# Binding a helical surface on an HxlR-family regulator

A binder to this site on the HxlR-family transcriptional regulator from Microbispora faces a mixed surface. A tryptophan and several aliphatic side chains lie among acidic and basic groups, so covering the nonpolar patches also means accommodating charges that prefer water.

Target sequence: MTRSRAGDTNVCGVTAAIAVIDGKWKTILLWLLESAPRRPGELVRRLPGLTEKVLTQTLREMEADGLVHREVHDGRPLKTVYSLTDFGQELSQALAPLSDWGHRRLEKLARETPSGGTPSGEAQAGPLPVS

Starting antibody Fv: VH: EVQLVQSGAEVKKPGESLKISCQAFGYLLESYPTEWIRQMPGQGLEWIGLIFLWISYINYNENFKGQATLSADKSSSTAYLQWSSLKASDTAMYFCARGKSSFSRGNGFAYWGQGTMVTVSS VL: DVVMTQTPLSLPVTPGEPASISCTSGQSLVNSNGKTYFHWYLQKPGQSPKLLIYKVSNRASGVPDRFSGSGSGTDFTLKISRVEAEDVGVYFCSQFYPDLVTFGQGTKLEIK

Computed backbone of the complex, before any changes:
């Protein structure tokens, strides 16, 4: 599945929004970048399971979708910093009510399925159980 | 009915360790950052750090690295603050807190635990 | 190292009178994204802090409209248009950027 569906004739706003937050890392990066600009090295260090190669590709896709801005700061050596664009900030804000709905769904599922005995995946970046 | 319920008050001697619990009700603990703040007697508030299980992210105030350890147990919906080698100056009310949204920290702490008073004296 | 300085530290007020609390930061709180992550909390006697105002001027849920926040850059103000007895407590300003939460020293509001 491509990260962008620019060629699709389906113009549903929800479908268009989902297309730019696909994969494991984009919502996580939106969360980290919402409050502060960050360097790629910091992102790799802070996120277990994220490789530099995957990060670079993910940020490239987000930049192509207009969500992040790459900035090169003067200095020795030159330093690259990523931040959310105004459009990326708008998306991050729009995700809050969707996240709230998702958490209510996760709570519903947790009441229907006892949670004990889960292998200790919480020490690893637990995949969103659709949240 | 989001609620954070903390363990009870403790009296400690210098050199002892501390483990405070913060149990989450009305939401999945792993889905929101849990933040820790302390308040020394007659003084203001100090942020200790946060833990966010969903993304395996922990961030500490630099002043407390090496002293504070944050952890959480998803199955019991409980976050923990551990403090090694307590000093009298660590006497404080310790709070856990959470923002309104899991997706944005920038809106302040909307929910607070009731606080755990820790007294460190000889 | 963001230092948040509140004035006054003690604020005795007659009920029905207005009150104003200032908070100044040692550096601009305008984030690179143009937002200002600056908040006010009230801690009533014997209670945990409660969020009053977030992002400079937005009232938190359930906060009466007699509370208002304003300011920009380094200077911020909390105003109470008519102080009521239930407003007694310690008011804290707060910010985070970059990804560090700091608080002012607190302003104790008391009824005369």
């Amino acid at each position: 599945m491509t990260r962008s569906r620019a060629g699709d004739t389906n113009v549903c706003g929800v479908t268009a929004a989902i297309a730019v937050i696909d994969g494991k890392w984009k919502t996580i990066l939106l969360w980290l970048l919402e409050s502060a600009p960050r360097r790629p090295g910091e992102l790799v260090r802070r996120l277990p399971g994220l490789t530099e190669k995957v990060l670079t590709q993910t940020l490239r896709e987000m930049e192509a979708d207009g969500l992040v801005h790459r900035e090169v700061h003067d200095g020795r050596p030159l330093k690259t910093v990523y931040s959310l664009t105004d459009f990326g900030q708008e998306l991050s804000q729009a995700l809050a009510p969707l996240s709230d709905w998702g958490h209510r769904r996760l709570e519903k599922l947790a009441r229907e399925t006892p949670s004990g005995g889960t292998p200790s995946g919480e020490a690893q970046a637990g995949p969103l159980p659709v949240s | 009915e989001v609620q954070l319920v903390q363990s009870g008050a403790e009296v400690k001697k210098p050199g002892e360790s501390l483990k405070i619990s913060c149990q989450a009700f009305g939401y999945l603990l792993e889905s929101y950052p849990t933040e820790w703040i302390r308040q020394m007697p007659g003084q203001g508030l100090e942020w200790i750090g946060l833990i966010f299980l969903w993304i395996s992210y922990i961030n500490y105030n630099e002043n407390f690295k090496g002293q504070a350890t944050l952890s959480a147990d998803k199955s019991s919906s409980t976050a923990y603050l551990q403090w090694s080698s307590l000093k009298a100056s660590d006497t404080a009310m310790y709070f856990c807190a959470r923002g309104k949204s899991s997706f944005s920290r920038g809106n302040g702490f909307a929910y607070w635990g009731q606080g755990t008073m820790v007294t460190v004296s000889s | 190292d963001v230092v948040m300085t509140q004035t006054p530290l003690s604020l005795p007020v007659t009920p029905g009178e207005p009150a104003s609390i200032s908070c100044t930061s040692g550096q601009s709180l305008v984030n690179s994204n143009g937002k200002t992550y600056f908040h006010w909390y009230l801690q009533k006697p014997g209670q945990s802090p409660k969020l009053l105002i977030y992002k400079v001027s937005n009232r938190a849920s359930g906060v009466p409209d007699r509370f208002s926040g304003s300011g920009s850059g380094t200077d911020f103000t909390l105003k109470i248009s008519r102080v009521e007895a239930e407003d007694v407590g310690v008011y804290f300003c707060s910010q985070f950027y970059p990804d560090l939460v700091t608080f002012g020293q607190g302003t104790k509001l008391e009824i005369k």

All structures and outcomes here are computed predictions, unconfirmed by experiment. Numbering runs sequentially along each chain. Binder residues carry VH or VL, and unprefixed residues belong to the target. Each design is compared with the incumbent, the best so far.

## The VH loops around Trp31

The first design is VH S56L/VL F96L. VH Ser56 rests against Pro48, while VL Phe96 only grazes Ser35. The pair is predicted to be neutral, and the start remains the incumbent. Each leucine repeats its predecessor's contact, suggesting that neither finds new surface to bury.

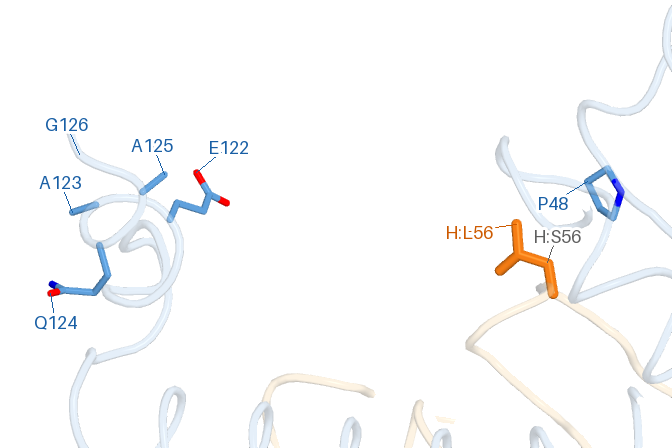
VH S56L near Pro48, with the old side chain gray, the new one orange and target residues blue. Only one of the repeated predictions is pictured each time, with dashes for its possible hydrogen bonds; the text goes by what most predictions agree on, which may be fewer bonds.

In VH W54Y/S101I, the original tryptophan lies against Thr27 and Ile28, and the serine just reaches Ala96. This design ranks about the same and is set aside. In a shifted pose, VH Tyr54 has no steady contact, VH Ile101 meets Trp31, and salt bridges form to Asp100 and Glu107. These gains may offset the lost packing.

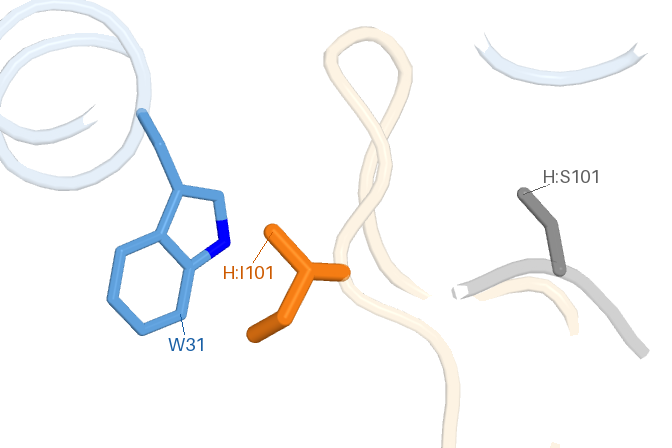
VH S101I beside Trp31, with the old binder overlaid on the new pose.

VH P33M/Y57Q changes two residues touching Trp31; the tyrosine also contacts Leu32 and hydrogen-bonds to Arg46. The predicted effect is neutral, so the incumbent stands. The pose moves, with VH Met33 still on Trp31 and VH Gln57 bonding to both the side chain and backbone of Arg46. Those bonds may compensate for the missing ring.

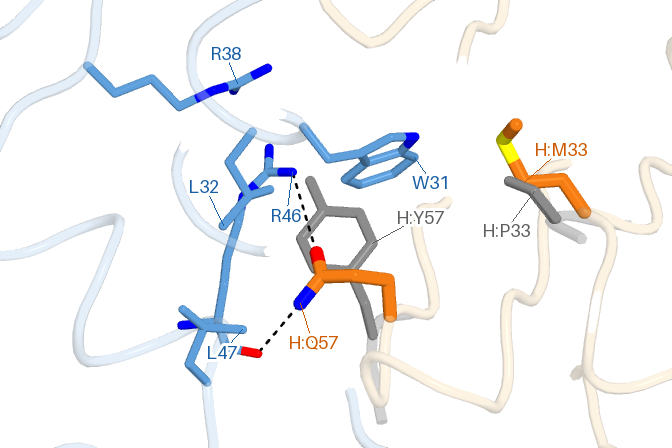
VH P33M/Y57Q with Trp31, Leu32 and Arg46.

VH L29I/E30S alters two CDR-H1 residues that have no steady target contact. It ranks better and becomes the incumbent. Neither replacement makes a steady contact either, but the binder resettles, adding a hydrogen bond from VH Ser102 to Asp100 and a salt bridge from VL Lys35 to Glu34. The benefit seems indirect, perhaps through loop shape or the removed charge, and cannot be assigned to one edit.

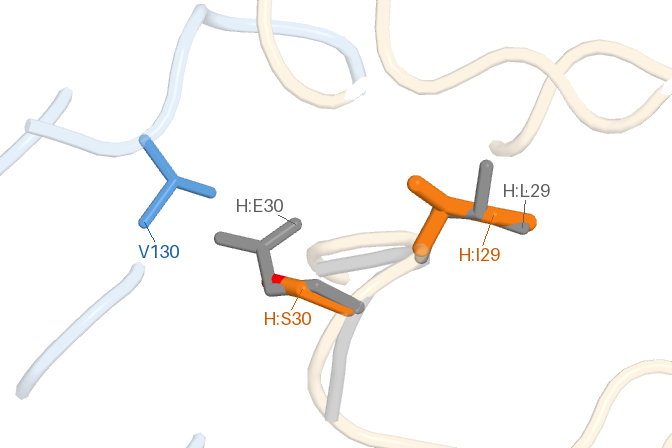
VH L29I/E30S, shown with Val130.

Next comes VH F52D/I55N. Both original residues cover Trp31, and the isoleucine also meets Ile28. The edits are expected to hurt and are dropped. The replacements reach the same partners in a shifted pose, but polar groups probably pay to shed water against this largely nonpolar patch.

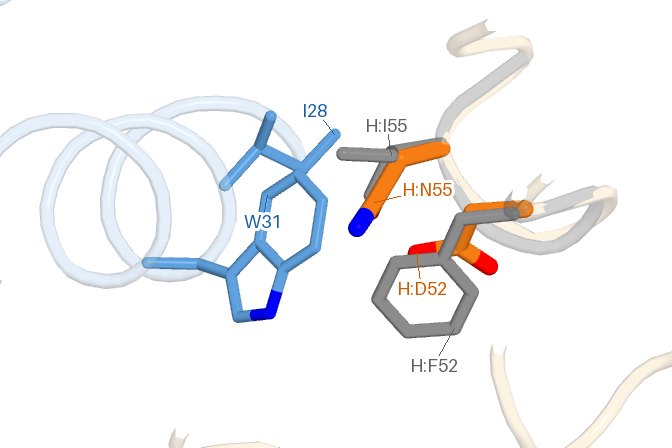
VH F52D/I55N against Ile28 and Trp31.

## CDR-H3 and its neighbours

VH S31G/R105Q replaces a serine that touches and hydrogen-bonds to His103, and an arginine lying against Trp31. The pair is predicted to be beneficial and joins VH L29I/E30S in the incumbent. VH Gly31 keeps its backbone bond to His103, while VH Gln105 retains the Trp31 contact and adds a bond to its backbone. VL Asp99 gains a salt bridge to Arg46, though CDR-H3 loses bonds to His103 and Glu34. A neutral amide may suit the neighbourhood of Arg38 better than arginine does, but the two edits are not tested apart.

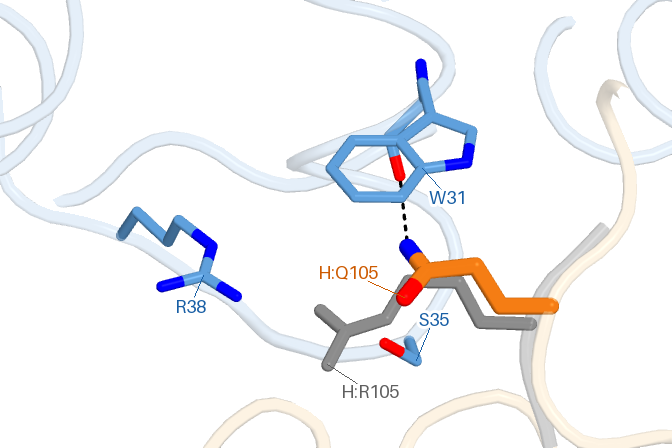
VH R105Q with Trp31, Ser35 and Arg38.

Consider VH Y32G/F103D. The tyrosine bonds to Asp100 and leans on His103. The phenylalanine nestles among Thr27, Leu30, Ser92, Leu95, Ala96 and Ser99, its backbone bonding to Trp31. This design ranks far worse. The pose changes, and both replacements only skim the target. Losing two rings and bringing a carboxylate to a largely hydrophobic pocket probably explains the drop.

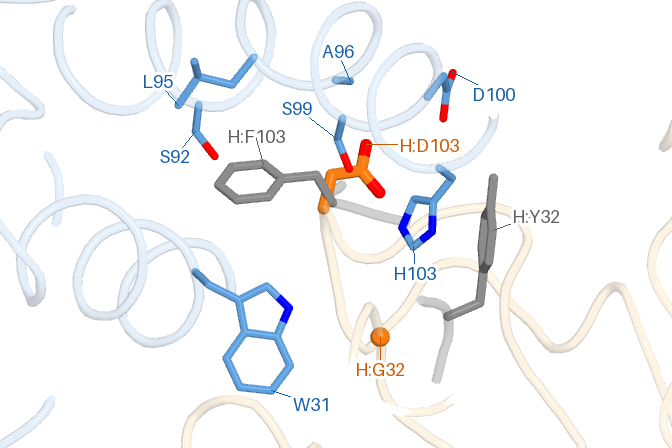
VH Y32G/F103D with Trp31, Leu95, Ala96, Asp100 and His103.

In VH S104L/VL Y37G, the serine brushes Glu34 and Ala96, while the tyrosine has no steady contact in this incumbent. The ranking hardly moves, and neither edit is kept. VH Leu104 fits against Glu34, Ser92, Gln93 and Ala96, but VL Asn31 loses its bond to the Ser35 backbone, possibly cancelling the gain.

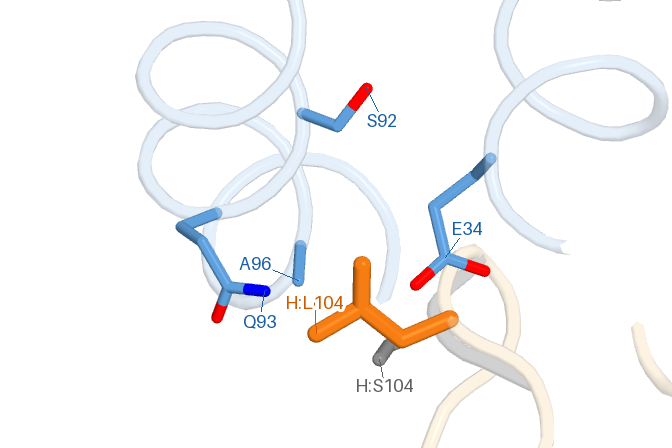
VH S104L among Glu34, Ser92, Gln93 and Ala96.

VH S104Q/VL F96I revisits that serine, along with a phenylalanine now resting on Ser35. It is predicted to be neutral, leaving the incumbent in place. VH Gln104 bonds to Glu34 and touches Ser92, Gln93 and Ala96, while VL Ile96 and VL Pro98 lose hold of Ser35. Again, a VH gain may balance a VL loss.

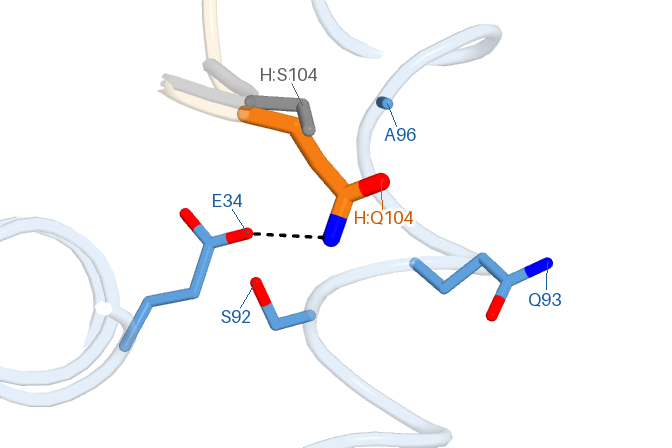
VH S104Q among Glu34, Ser92, Gln93 and Ala96.

VH S101V/S102I changes adjacent serines. The first lightly touches Ala96 and Asp100; the second bonds to Ser99 and Asp100 and contacts His103. The prediction is deleterious. As the pose shifts, VH Val101 meets His103, and VH Ile102 lies on Trp31 with a backbone bond to Ser99. Since isoleucine at VH 101 is tolerated in an earlier pair, the missing hydroxyl at VH 102 is the likelier cause.

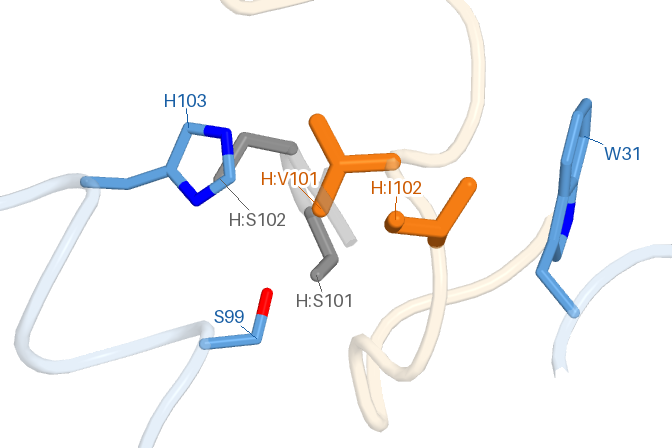
VH S101V/S102I with Trp31, Ser99 and His103, the old binder overlaid on the new pose.

## The rim, from Glu34 to Arg46 and around Glu107

VH G26S/VL N33T replaces a glycine grazing Glu107 and an asparagine bonded to the Glu34 backbone. It ranks worse. VH Ser26 remains marginal, and VL Thr33 touches Gln89 without making that bond. The neighbouring VL links to Ser35 and Glu34 also vanish, suggesting that CDR-L1's polar contacts depend on one another.

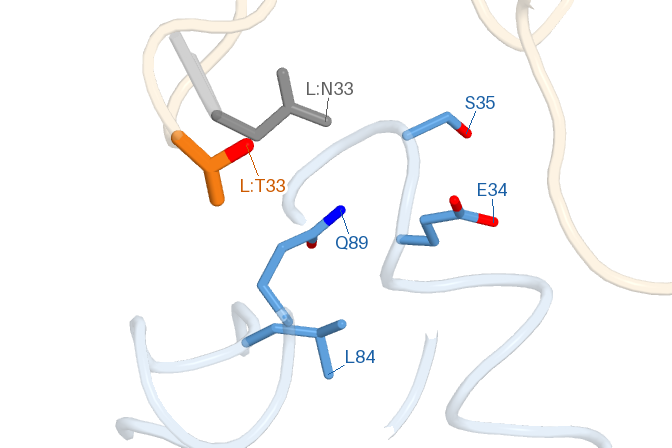
VL N33T near Glu34, Ser35 and Gln89.

VH Y57R/S104Y changes the tyrosine spanning Trp31, Leu32 and Arg46, and the serine near Glu34 and Ala96. This combination is expected to hurt greatly. VH Tyr104 reaches Glu34 and Gln93, while VH Arg57 still touches Trp31 but sits close to Arg38 and Arg46. Charge repulsion is plausible, given the tolerance of glutamine at VH 57, although the bulky new tyrosine may contribute.

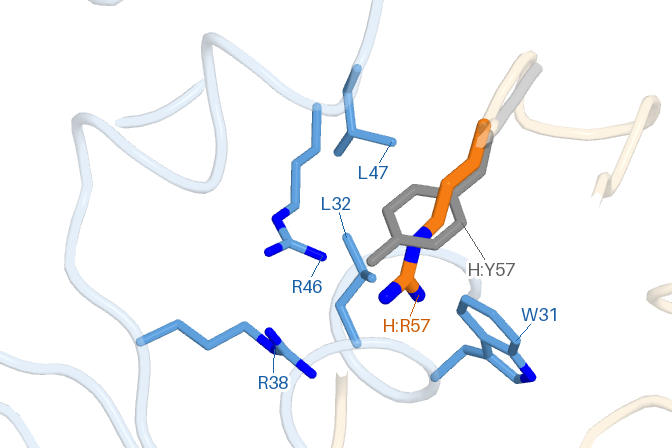
VH Y57R with Trp31, Leu32, Arg38 and Arg46.

In VH P33Y/VL N31H, the proline now only skims Trp31, and the asparagine bonds to the Ser35 backbone. The design ranks worse. Both replacements preserve those contacts, which therefore offer no explanation. Elsewhere, VH Tyr32 loses its Asp100 bond and VH Trp54 leaves Thr27, hinting at an indirect cost.

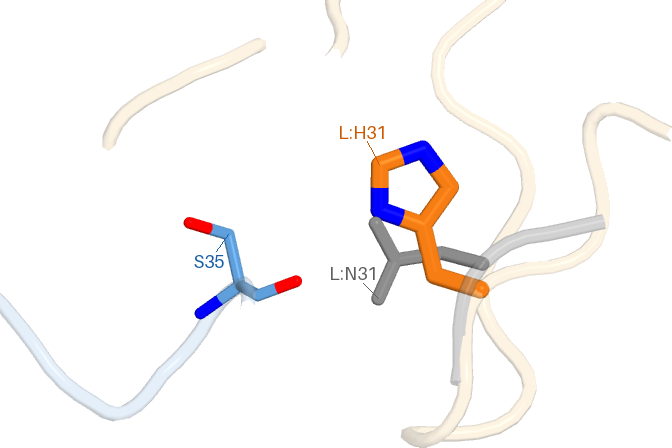
VL N31H beside Ser35.

VH L28A/VL N31R changes the same asparagine and a leucine lying along Leu106, Glu107 and Ala110. The pair is predicted to be deleterious. Neither new residue holds a steady contact: alanine is probably too short to reach the helix, and arginine may be too long to reproduce the Ser35 bond.

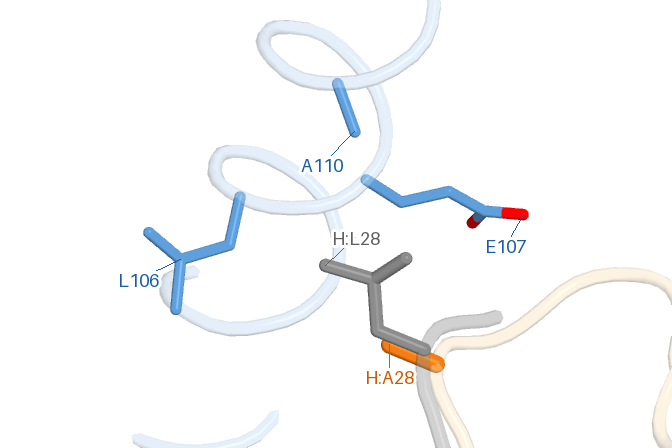
VH L28A with Leu106, Glu107 and Ala110.

## The Leu95 pocket and Glu34

VH F103I/VL K35F replaces the ring seated between Leu30 and Leu95, and the lysine paired with Glu34. It ranks worse than the incumbent. VH Ile103 contacts only Leu95 and Ala96, VL Phe35 cannot form the salt bridge, and VH Ser102 loses its bonds to Asp100. Hydrophobicity without the ring's reach may be insufficient, though the lost charge pair could also matter.

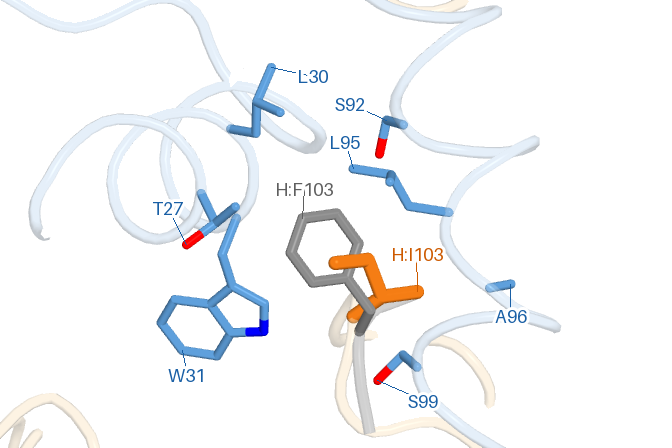
VH F103I amid Thr27, Leu30, Leu95 and Ala96.

## What this surface asks of a binder

The best design overall carries VH L29I/E30S/S31G/R105Q. It ranks far better than the start, with a confidently predicted interface.

Final sequence: VH: EVQLVQSGAEVKKPGESLKISCQAFGYLISGYPTEWIRQMPGQGLEWIGLIFLWISYINYNENFKGQATLSADKSSSTAYLQWSSLKASDTAMYFCARGKSSFSQGNGFAYWGQGTMVTVSS VL: DVVMTQTPLSLPVTPGEPASISCTSGQSLVNSNGKTYFHWYLQKPGQSPKLLIYKVSNRASGVPDRFSGSGSGTDFTLKISRVEAEDVGVYFCSQFYPDLVTFGQGTKLEIK

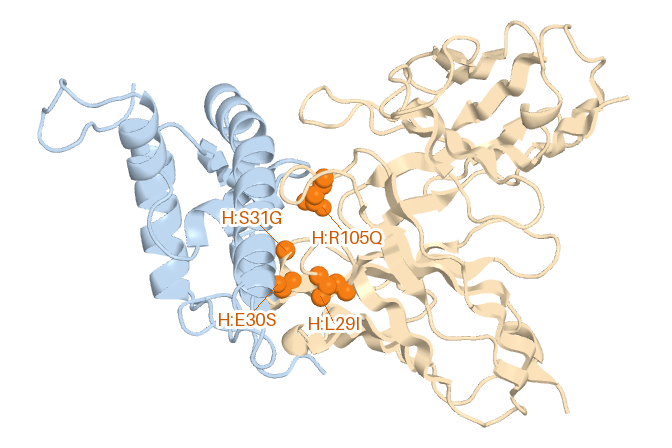
The final complex, with the target pale blue, the binder pale orange and side chains that differ from the start as orange spheres.

The predictions favor a nonpolar core: an aromatic ring at VH 103 in the Leu30 and Leu95 pocket, hydrophobic residues at VH 52 and 55 over Trp31, and leucine at VH 28 along the Leu106 helix. Around it they favor well-matched polar groups, namely VH Ser102 and VH Tyr32 toward Asp100, and VL Asn31, VL Asn33 and VL Lys35 toward Glu34 and Ser35. VH 57 appears to suit an uncharged hydrogen-bonding partner for Arg46.

The predicted gains come with isoleucine at VH 29, small residues at VH 30 and 31, and glutamine at VH 105, whereas extra bulk at VH 56 or 104 shows no net benefit. Because edits come in pairs, each positional preference is an inference. On that footing, the predictions argue against carboxylates in the nonpolar core, positive charge beside Arg38 and Arg46, and trading established hydrogen bonds for hydrophobic bulk.